Q: The target is the bacterial DNA-binding protein HU. The site offers small and greasy side chains along a helix, with charges around them and a strand alongside. How does a binder cover the greasy part while accommodating the charges?

Target sequence: MTKKDLIAHVADNASITKKEAGIAVDAVLDGIKRSLKKGDKVSLVGFGTFSVKHRKKRTGVNPSTKRKMEYPAKKVPHFKPGKGLKDSVL

Starting minibinder, 88 residues: MSKAILKIANKYAKKVKNKGVARPIIILAKLAMRMDAKFFKIVMEELVKLLEKKGFKDPKDLKILKEAGDAIHKQLEKEQKEAKKHHQ

Computed backbone of the complex, before any changes:
């Protein structure tokens, strides 16, 4: 299922045009991005929670040069499925 | 609870001249029932921006859309605050 297919699904089920559905889908996706950029969690009832996880700073060896290098701390997006979503795949 | 949000959405949807704005108001109400109030406000702001980009620039209809979003947001905050009281 592509983004285009998701938009068509929303349009059909909500009885709206694909243009209107596309605007709504994009607004939700952009809202998630904006929220995570601010460090906020996005909890969607019956679905799951989007959040930012912190990956620890670490030091390693560059395999190409064999020199010591530093891997900086990194923020990564994370999704934790809720019960409703987990139950849907049983 | 969700009936109050849908009532607000329907009230504002009847006021718009451009039906392309009326349906986004209804969609916002349905989304609000699945979101916390803080996230809903962000999604509403993004929806307004996307509609302006797509050429929905009638000032009266945009004003009505923003008013609808604010009213739905306020109602959602009220309902979520009341729910927290019951669980504390």
């Amino acid at each position: 299922m592509t983004k285009k297919d998701l938009i068509a699904h929303v349009a059909d089920n909500a009885s709206i045009t694909k243009k209107e559905a596309g605007i709504a889908v994009d607004a939700v996706l952009d809202g998630i991005k904006r929220s995570l950029k601010k460090g906020d969690k996005v909890s969607l009832v019956g679905f799951g929670t989007f959040s930012v996880k912190h990956r620890k700073k670490r030091t390693g060896v560059n395999p190409s040069t064999k020199r010591k290098m530093e891997y900086p701390a990194k923020k990564v997006p994370h999704f934790k499925p809720g019960k409703g979503l987990k139950d849907s795949v049983l | 609870m969700s009936k109050a949000i849908l009532k607000i959405a329907n009230k504002y949807a009847k006021k718009v001249k451009n039906k392309g704005v009326a349906r986004p108001i209804i969609i916002l109400a349905k989304l609000a029932m699945r979101m916390d109030a803080k996230f809903f406000k962000i999604v509403m702001e993004e929806l307004v921006k996307l509609l302006e980009k797509k050429g929905f620039k009638d000032p009266k209809d945009l004003k009505i859309l923003k008013e609808a979003g604010d009213a739905i947001h306020k109602q959602l905050e009220k309902e979520q605050k009341e729910a927290k009281k019951h669980h504390q």

A: Comparing candidates gives some clues. All structures and binding effects here are a model's predictions, plausible but unmeasured. Every swap is in the binder and is made on the current lead, the best design so far.

Q: Leu47 touches target Ile23 and Ala27, and Leu50 touches target Asp26 and Ala27. How does Leu47Met + Leu50His stack up against the start?

A: Roughly level in predicted binding, so the start stays. Met47 keeps only target Ala27, while His50 meets target Ile23 and Asp26 and hydrogen-bonds to Asp30. Gains and losses may cancel.

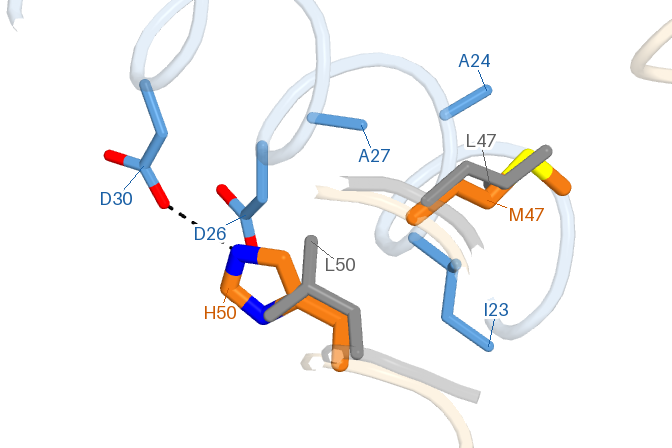
Leu47Met + Leu50His, with old side chains gray, new ones orange, and target residues including Ile23, Ala27 and Asp30 blue. The close-ups each come from a single predicted structure, whose polar contacts are dashed; the text follows the consensus of the predictions, so the two can differ.

Q: Phe39 rests against target Gly31, Ile32, Val42 and Leu44. Does Phe39Glu improve binding?

A: No, predicted binding declines sharply. Glu39 cannot be placed with confidence, but putting a charge against this greasy patch is probably costly.

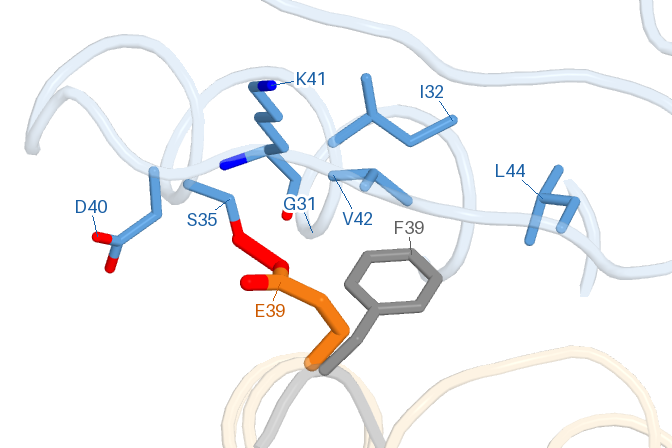
Phe39Glu beside target Gly31, Ile32, Val42 and Leu44.

Q: In the binder's second helix, Pro24 has no steady partner and Arg34 grazes target Ser43, Leu44 and Val45. True or false: Pro24Ile + Arg34Phe boosts affinity.

A: True, predicted affinity rises, making this the current lead. Ile24 touches target Glu20, and Phe34 lies against target Val45, their backbones hydrogen-bonded. Either contact could help, as could removing a proline from a helix.

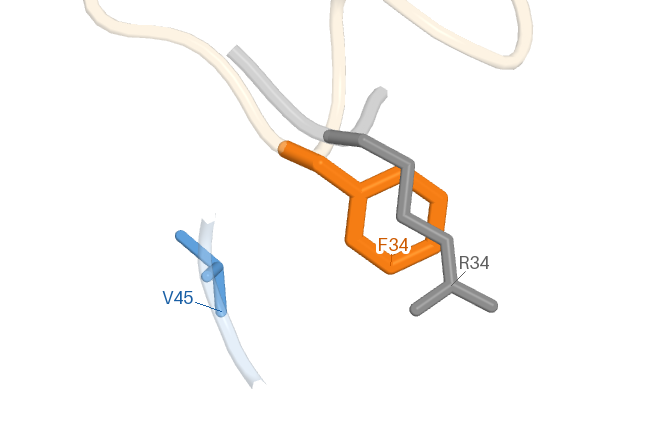
Arg34Phe beside target Val45.

Q: In the third helix, Leu50 still touches target Asp26 and Ala27, and Leu51 meets target Ile23. Is binding lost with Leu50His + Leu51Ala?

A: No, a gain is predicted, and both swaps carry forward. His50 again bonds to target Asp30, and Ala51 keeps target Ile23. Binder Arg23, Leu31 and Lys54 gain packing against target Glu20, Val28 and Lys19 respectively, so the smaller alanine may let the helices settle together.

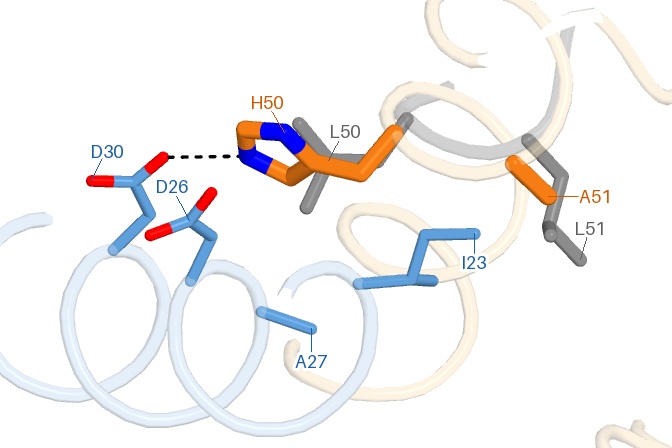
Leu50His + Leu51Ala beside target Ile23, Asp26, Ala27 and Asp30.

Q: Phe34 has that backbone bond, while Glu46 touches target Ala27 and Asp30 and forms a salt bridge with target Arg34. Is Phe34His + Glu46Asp a help, a hindrance or neither?

A: A large hindrance, as modelled. His34 loses the bond and only brushes target Leu44. Asp46 keeps the bridge and bonds to target Gly31's backbone. Both the more polar ring and the shorter acid are suspects.

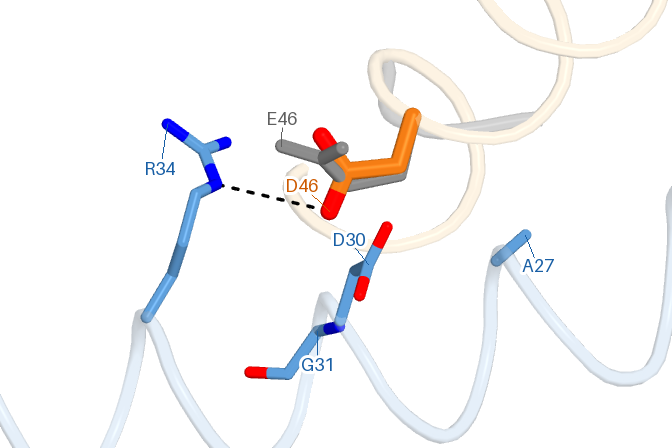
Glu46Asp beside target Ala27, Asp30, Gly31 and Arg34.

Q: Arg23 touches target Ile16 and pairs with target Glu20, and Phe34 bonds to target Val45. How does Arg23Asn + Phe34Ile compare with the current lead?

A: About level in the prediction, so it isn't adopted. Asn23 trades the salt bridge for a hydrogen bond, and Ile34 merely skims target Val45 and its neighbours. New packing elsewhere, on target Ala24 and Ala27, may compensate.

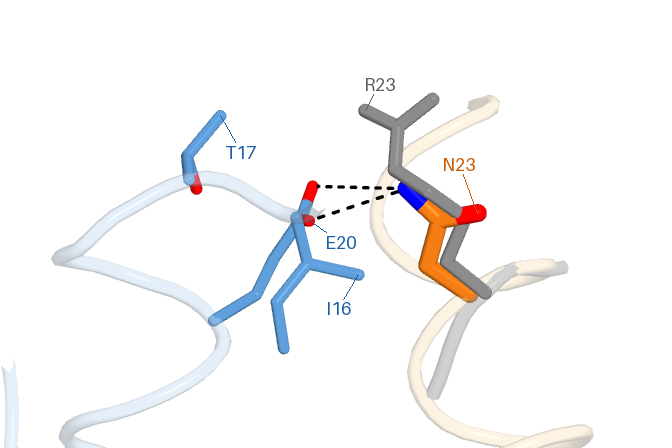
Arg23Asn beside target Ile16, Thr17 and Glu20.

Q: Arg23 has those same partners, and Phe56, in a binder loop, covers target Lys19 and Ile23. Does Arg23Thr + Phe56Val bind better?

A: No, computed binding declines. Thr23 retains the packing without the salt bridge, and Val56 finds no lasting contact. The shorter side chains probably lack reach.

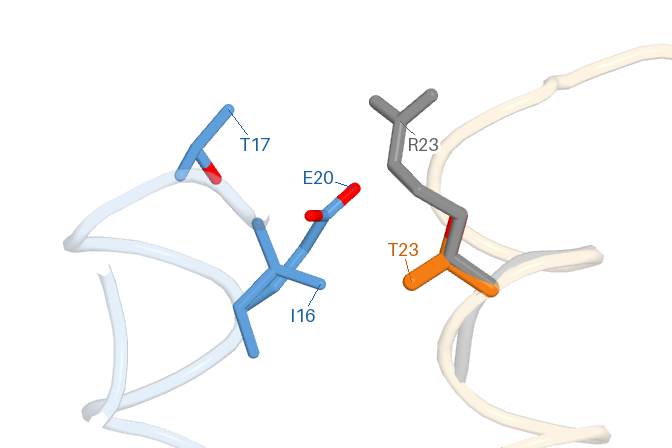
Arg23Thr beside target Ile16, Thr17 and Glu20.

Q: The binder's loop residue Met35 grazes target Val28, and Phe39 covers target Gly31, Ile32, Val42 and Leu44. True or false: Met35Val + Phe39Leu raises affinity.

A: False; predicted affinity falls. Leu39 keeps only target Val42, and Val35 hardly reaches target Leu44. The pair may cover this patch less well, though neither swap can be blamed alone.

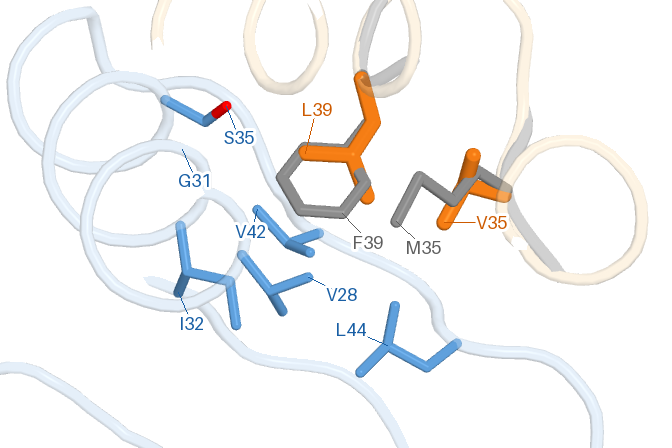
Met35Val + Phe39Leu beside target Val28, Ile32, Val42 and Leu44.

Q: Ile24 now only brushes target Glu20 and Ile23, and Ala51 sits on target Ile23. Is binding lost with Ile24Phe + Ala51Glu?

A: Yes, a steep decline is predicted. Phe24 meets target Ala24 and Glu51 stays on target Ile23, but packing elsewhere on target Lys19, Asp26 and Val28 is lost. The ring may shift the binder, and an acid likely suits isoleucine poorly.

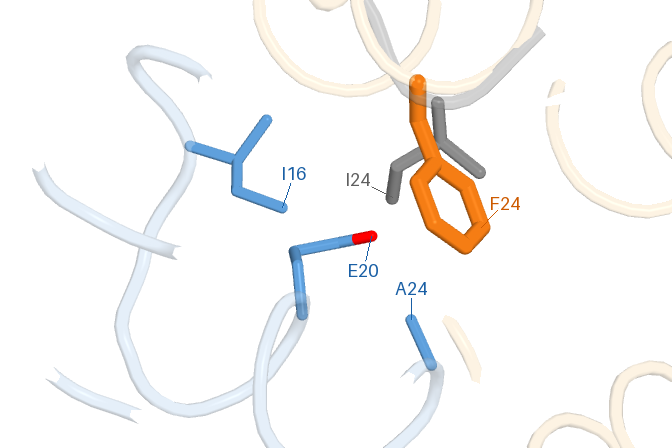
Ile24Phe beside target Ile16, Glu20 and Ala24, with the old binder laid onto the new pose.

Q: Glu46 bridges to target Arg34 near Asp30, and Leu47 touches target Ala27. What is the verdict on Glu46Gln + Leu47Phe?

A: A predicted hindrance. Phe47 adds target Ala24, but both Gln46 and binder Glu45 are left without salt bridges to target Arg34. That loss may outweigh relieving the repulsion from target Asp30.

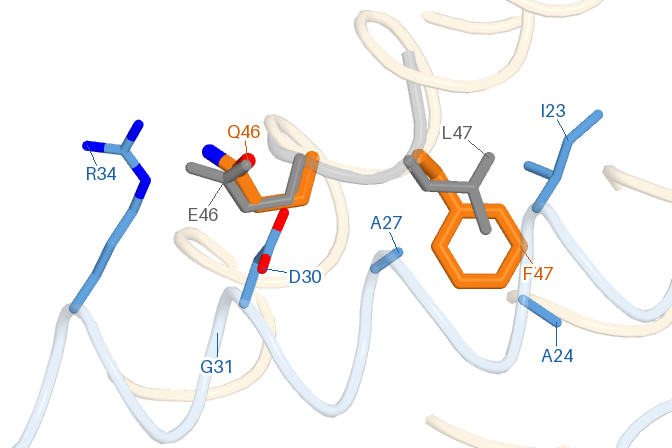
Glu46Gln + Leu47Phe beside target Ala24, Ala27, Asp30 and Arg34.

Q: In the second helix, Ile27 leans on target Ile16, and Met33 has no steady contact. How does Ile27Thr + Met33Ala stack up?

A: Ahead in predicted binding, and it becomes the current lead. Thr27 only skims target Ile16 and Ala24, and Ala33 grazes target Val45. These contacts don't explain the gain.

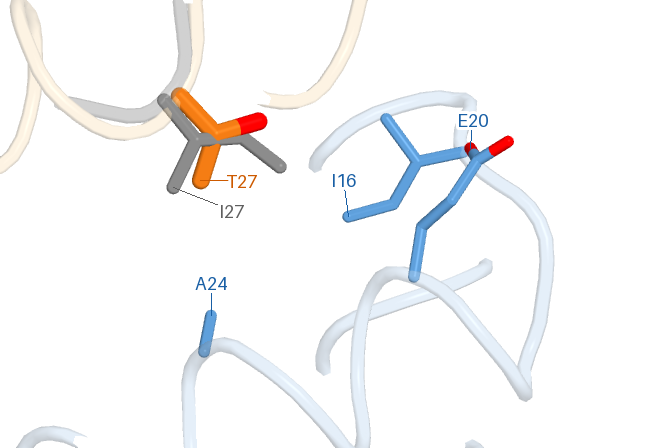
Ile27Thr beside target Ile16, Glu20 and Ala24.

Q: Thr27 has those light contacts, and Phe34 bonds to target Val45. Does Thr27Asn + Phe34Ala improve binding?

A: No, modelled binding drops greatly. Asn27 brushes target Ala14 and Ile16, Ala34 loses the backbone bond, and binder Ile24 and Leu31 lose their packing. A large hydrophobic side chain at binder position 34 may help seat the helix.

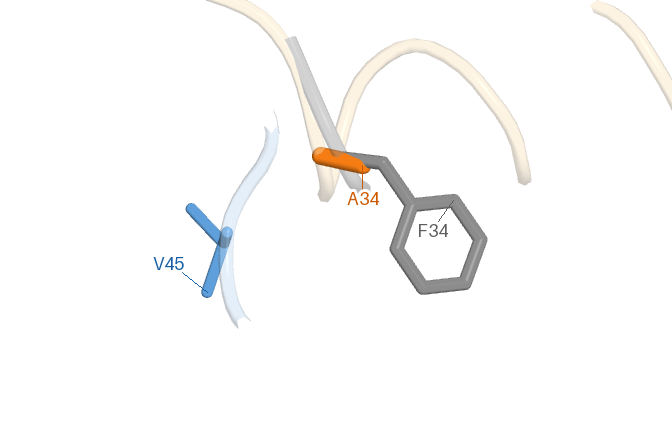
Phe34Ala beside target Val45.

Q: Leu47 touches target Ala27, while His50 meets target Ile23 and Asp26 and bonds to Asp30. True or false: Leu47Phe + His50Lys boosts affinity.

A: False; expected affinity goes down. Lys50 forms a salt bridge with target Asp30, and Phe47 adds target Ile23 and Ala24, yet binder Leu31, Ala51 and Lys54 lose packing. Extra bulk may prop the helices apart.

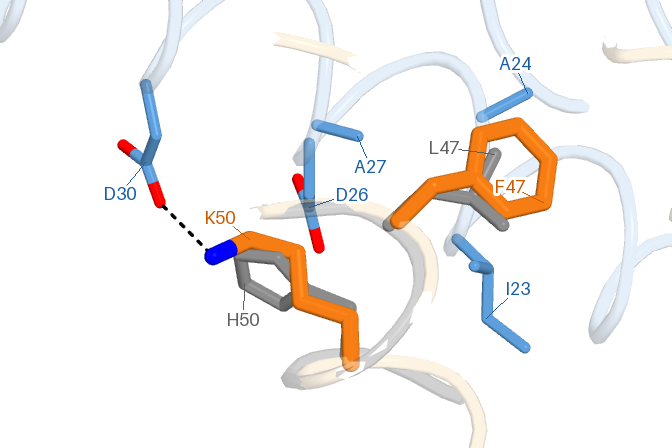
Leu47Phe + His50Lys beside target Ile23, Ala24, Ala27 and Asp30.

Q: Ile24 touches target Glu20, and Glu46 contacts target Ala27, Asp30 and Arg34. Is binding lost with Ile24Tyr + Glu46Gln?

A: Yes, predicted binding falls heavily. Tyr24 keeps target Glu20, but Gln46 retains only target Ala27, and target Arg34 loses both salt bridges and its contact with binder Ile42. The missing charge is a likely cause, though the ring may contribute.

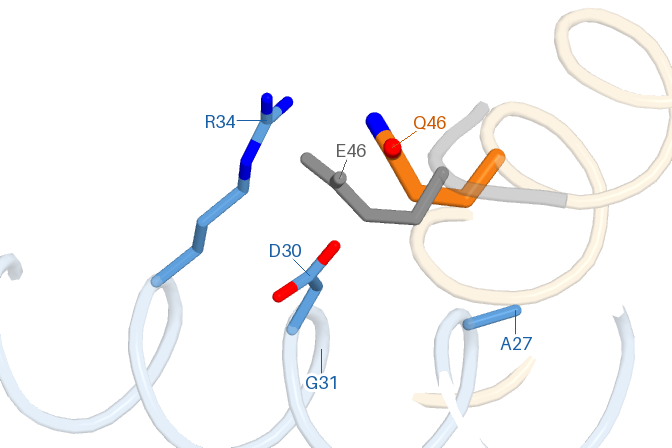
Glu46Gln beside target Ala27, Asp30, Gly31 and Arg34.

Q: With Glu46 making those same contacts, does Glu46Asp alone help, hinder or do neither?

A: It is predicted to hinder. Asp46 still touches target Ala27 and bridges to target Arg34, and it adds a bond to target Gly31's backbone. Charge alone seems insufficient, and glutamate's extra length may allow better geometry.

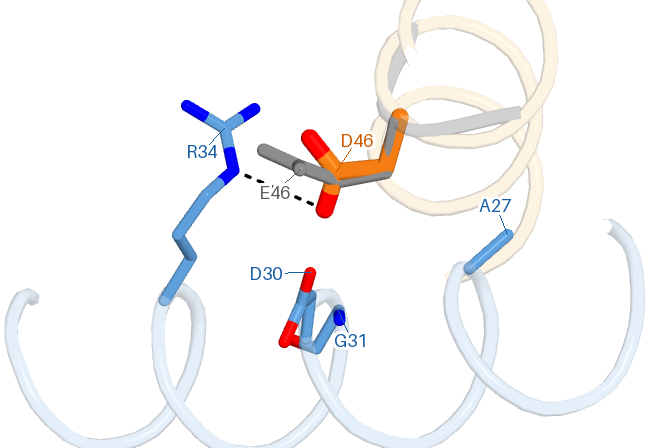
Glu46Asp beside target Ala27, Asp30, Gly31 and Arg34.

Q: Phe39 still lies against target Gly31, Ile32, Val42 and Leu44. How does Phe39Thr compare with the current lead?

A: Ahead of it in computed binding, so it takes over. Thr39 only grazes target Lys41 and Val42, while binder Met35 now rests on target Leu44. A small, uncharged residue may make room for that methionine, which the Leu39 candidate lacks.

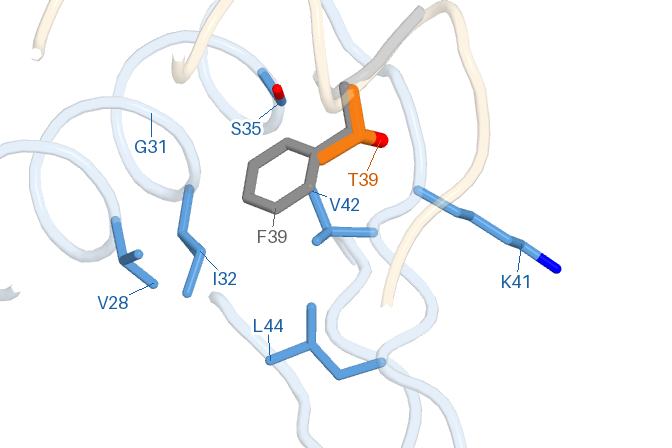
Phe39Thr beside target Gly31, Lys41, Val42 and Leu44.

Q: Which design is best overall?

A: The one carrying Pro24Ile + Ile27Thr + Met33Ala + Arg34Phe + Phe39Thr + Leu50His + Leu51Ala. It is predicted to bind far better than the start, with a confidently modelled interface.

Its sequence: MSKAILKIANKYAKKVKNKGVARIIITLAKLAAFMDAKTFKIVMEELVKHAEKKGFKDPKDLKILKEAGDAIHKQLEKEQKEAKKHHQ

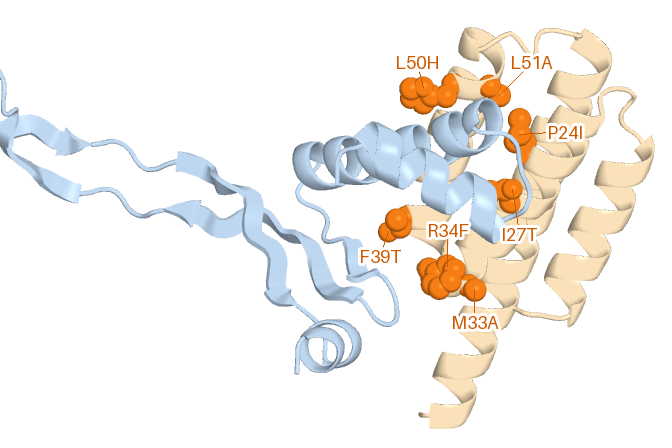
The final complex, with the target pale blue, the binder pale orange and side chains that differ from the start as orange spheres.

Q: What does this target want from a binder?

A: The predictions favor modest hydrophobic side chains along the target helix: binder Leu31, Ile42, Val43, Leu47 and Ala51 cover target Ile23, Ala27, Val28 and Gly31. Around them, binder Glu45 and Glu46 pair with target Arg34, Lys38 with target Asp40, and His50 with target Asp30. Binder Arg23 and Ile24 meet target Glu20, while Lys54 and Phe56 cover target Lys19 and Ile23.

Near the target strand, they favor a large hydrophobic residue at binder position 34, methionine at 35 and a small, neutral threonine at 39.

The clearest things to avoid in the binder are an acid at 39 and a shorter acid at 46. Paired swaps also argue, less directly, against neutralizing 46, rings at 24 or 47, alanine or histidine at 34, an acid at 51, and shrinking 56.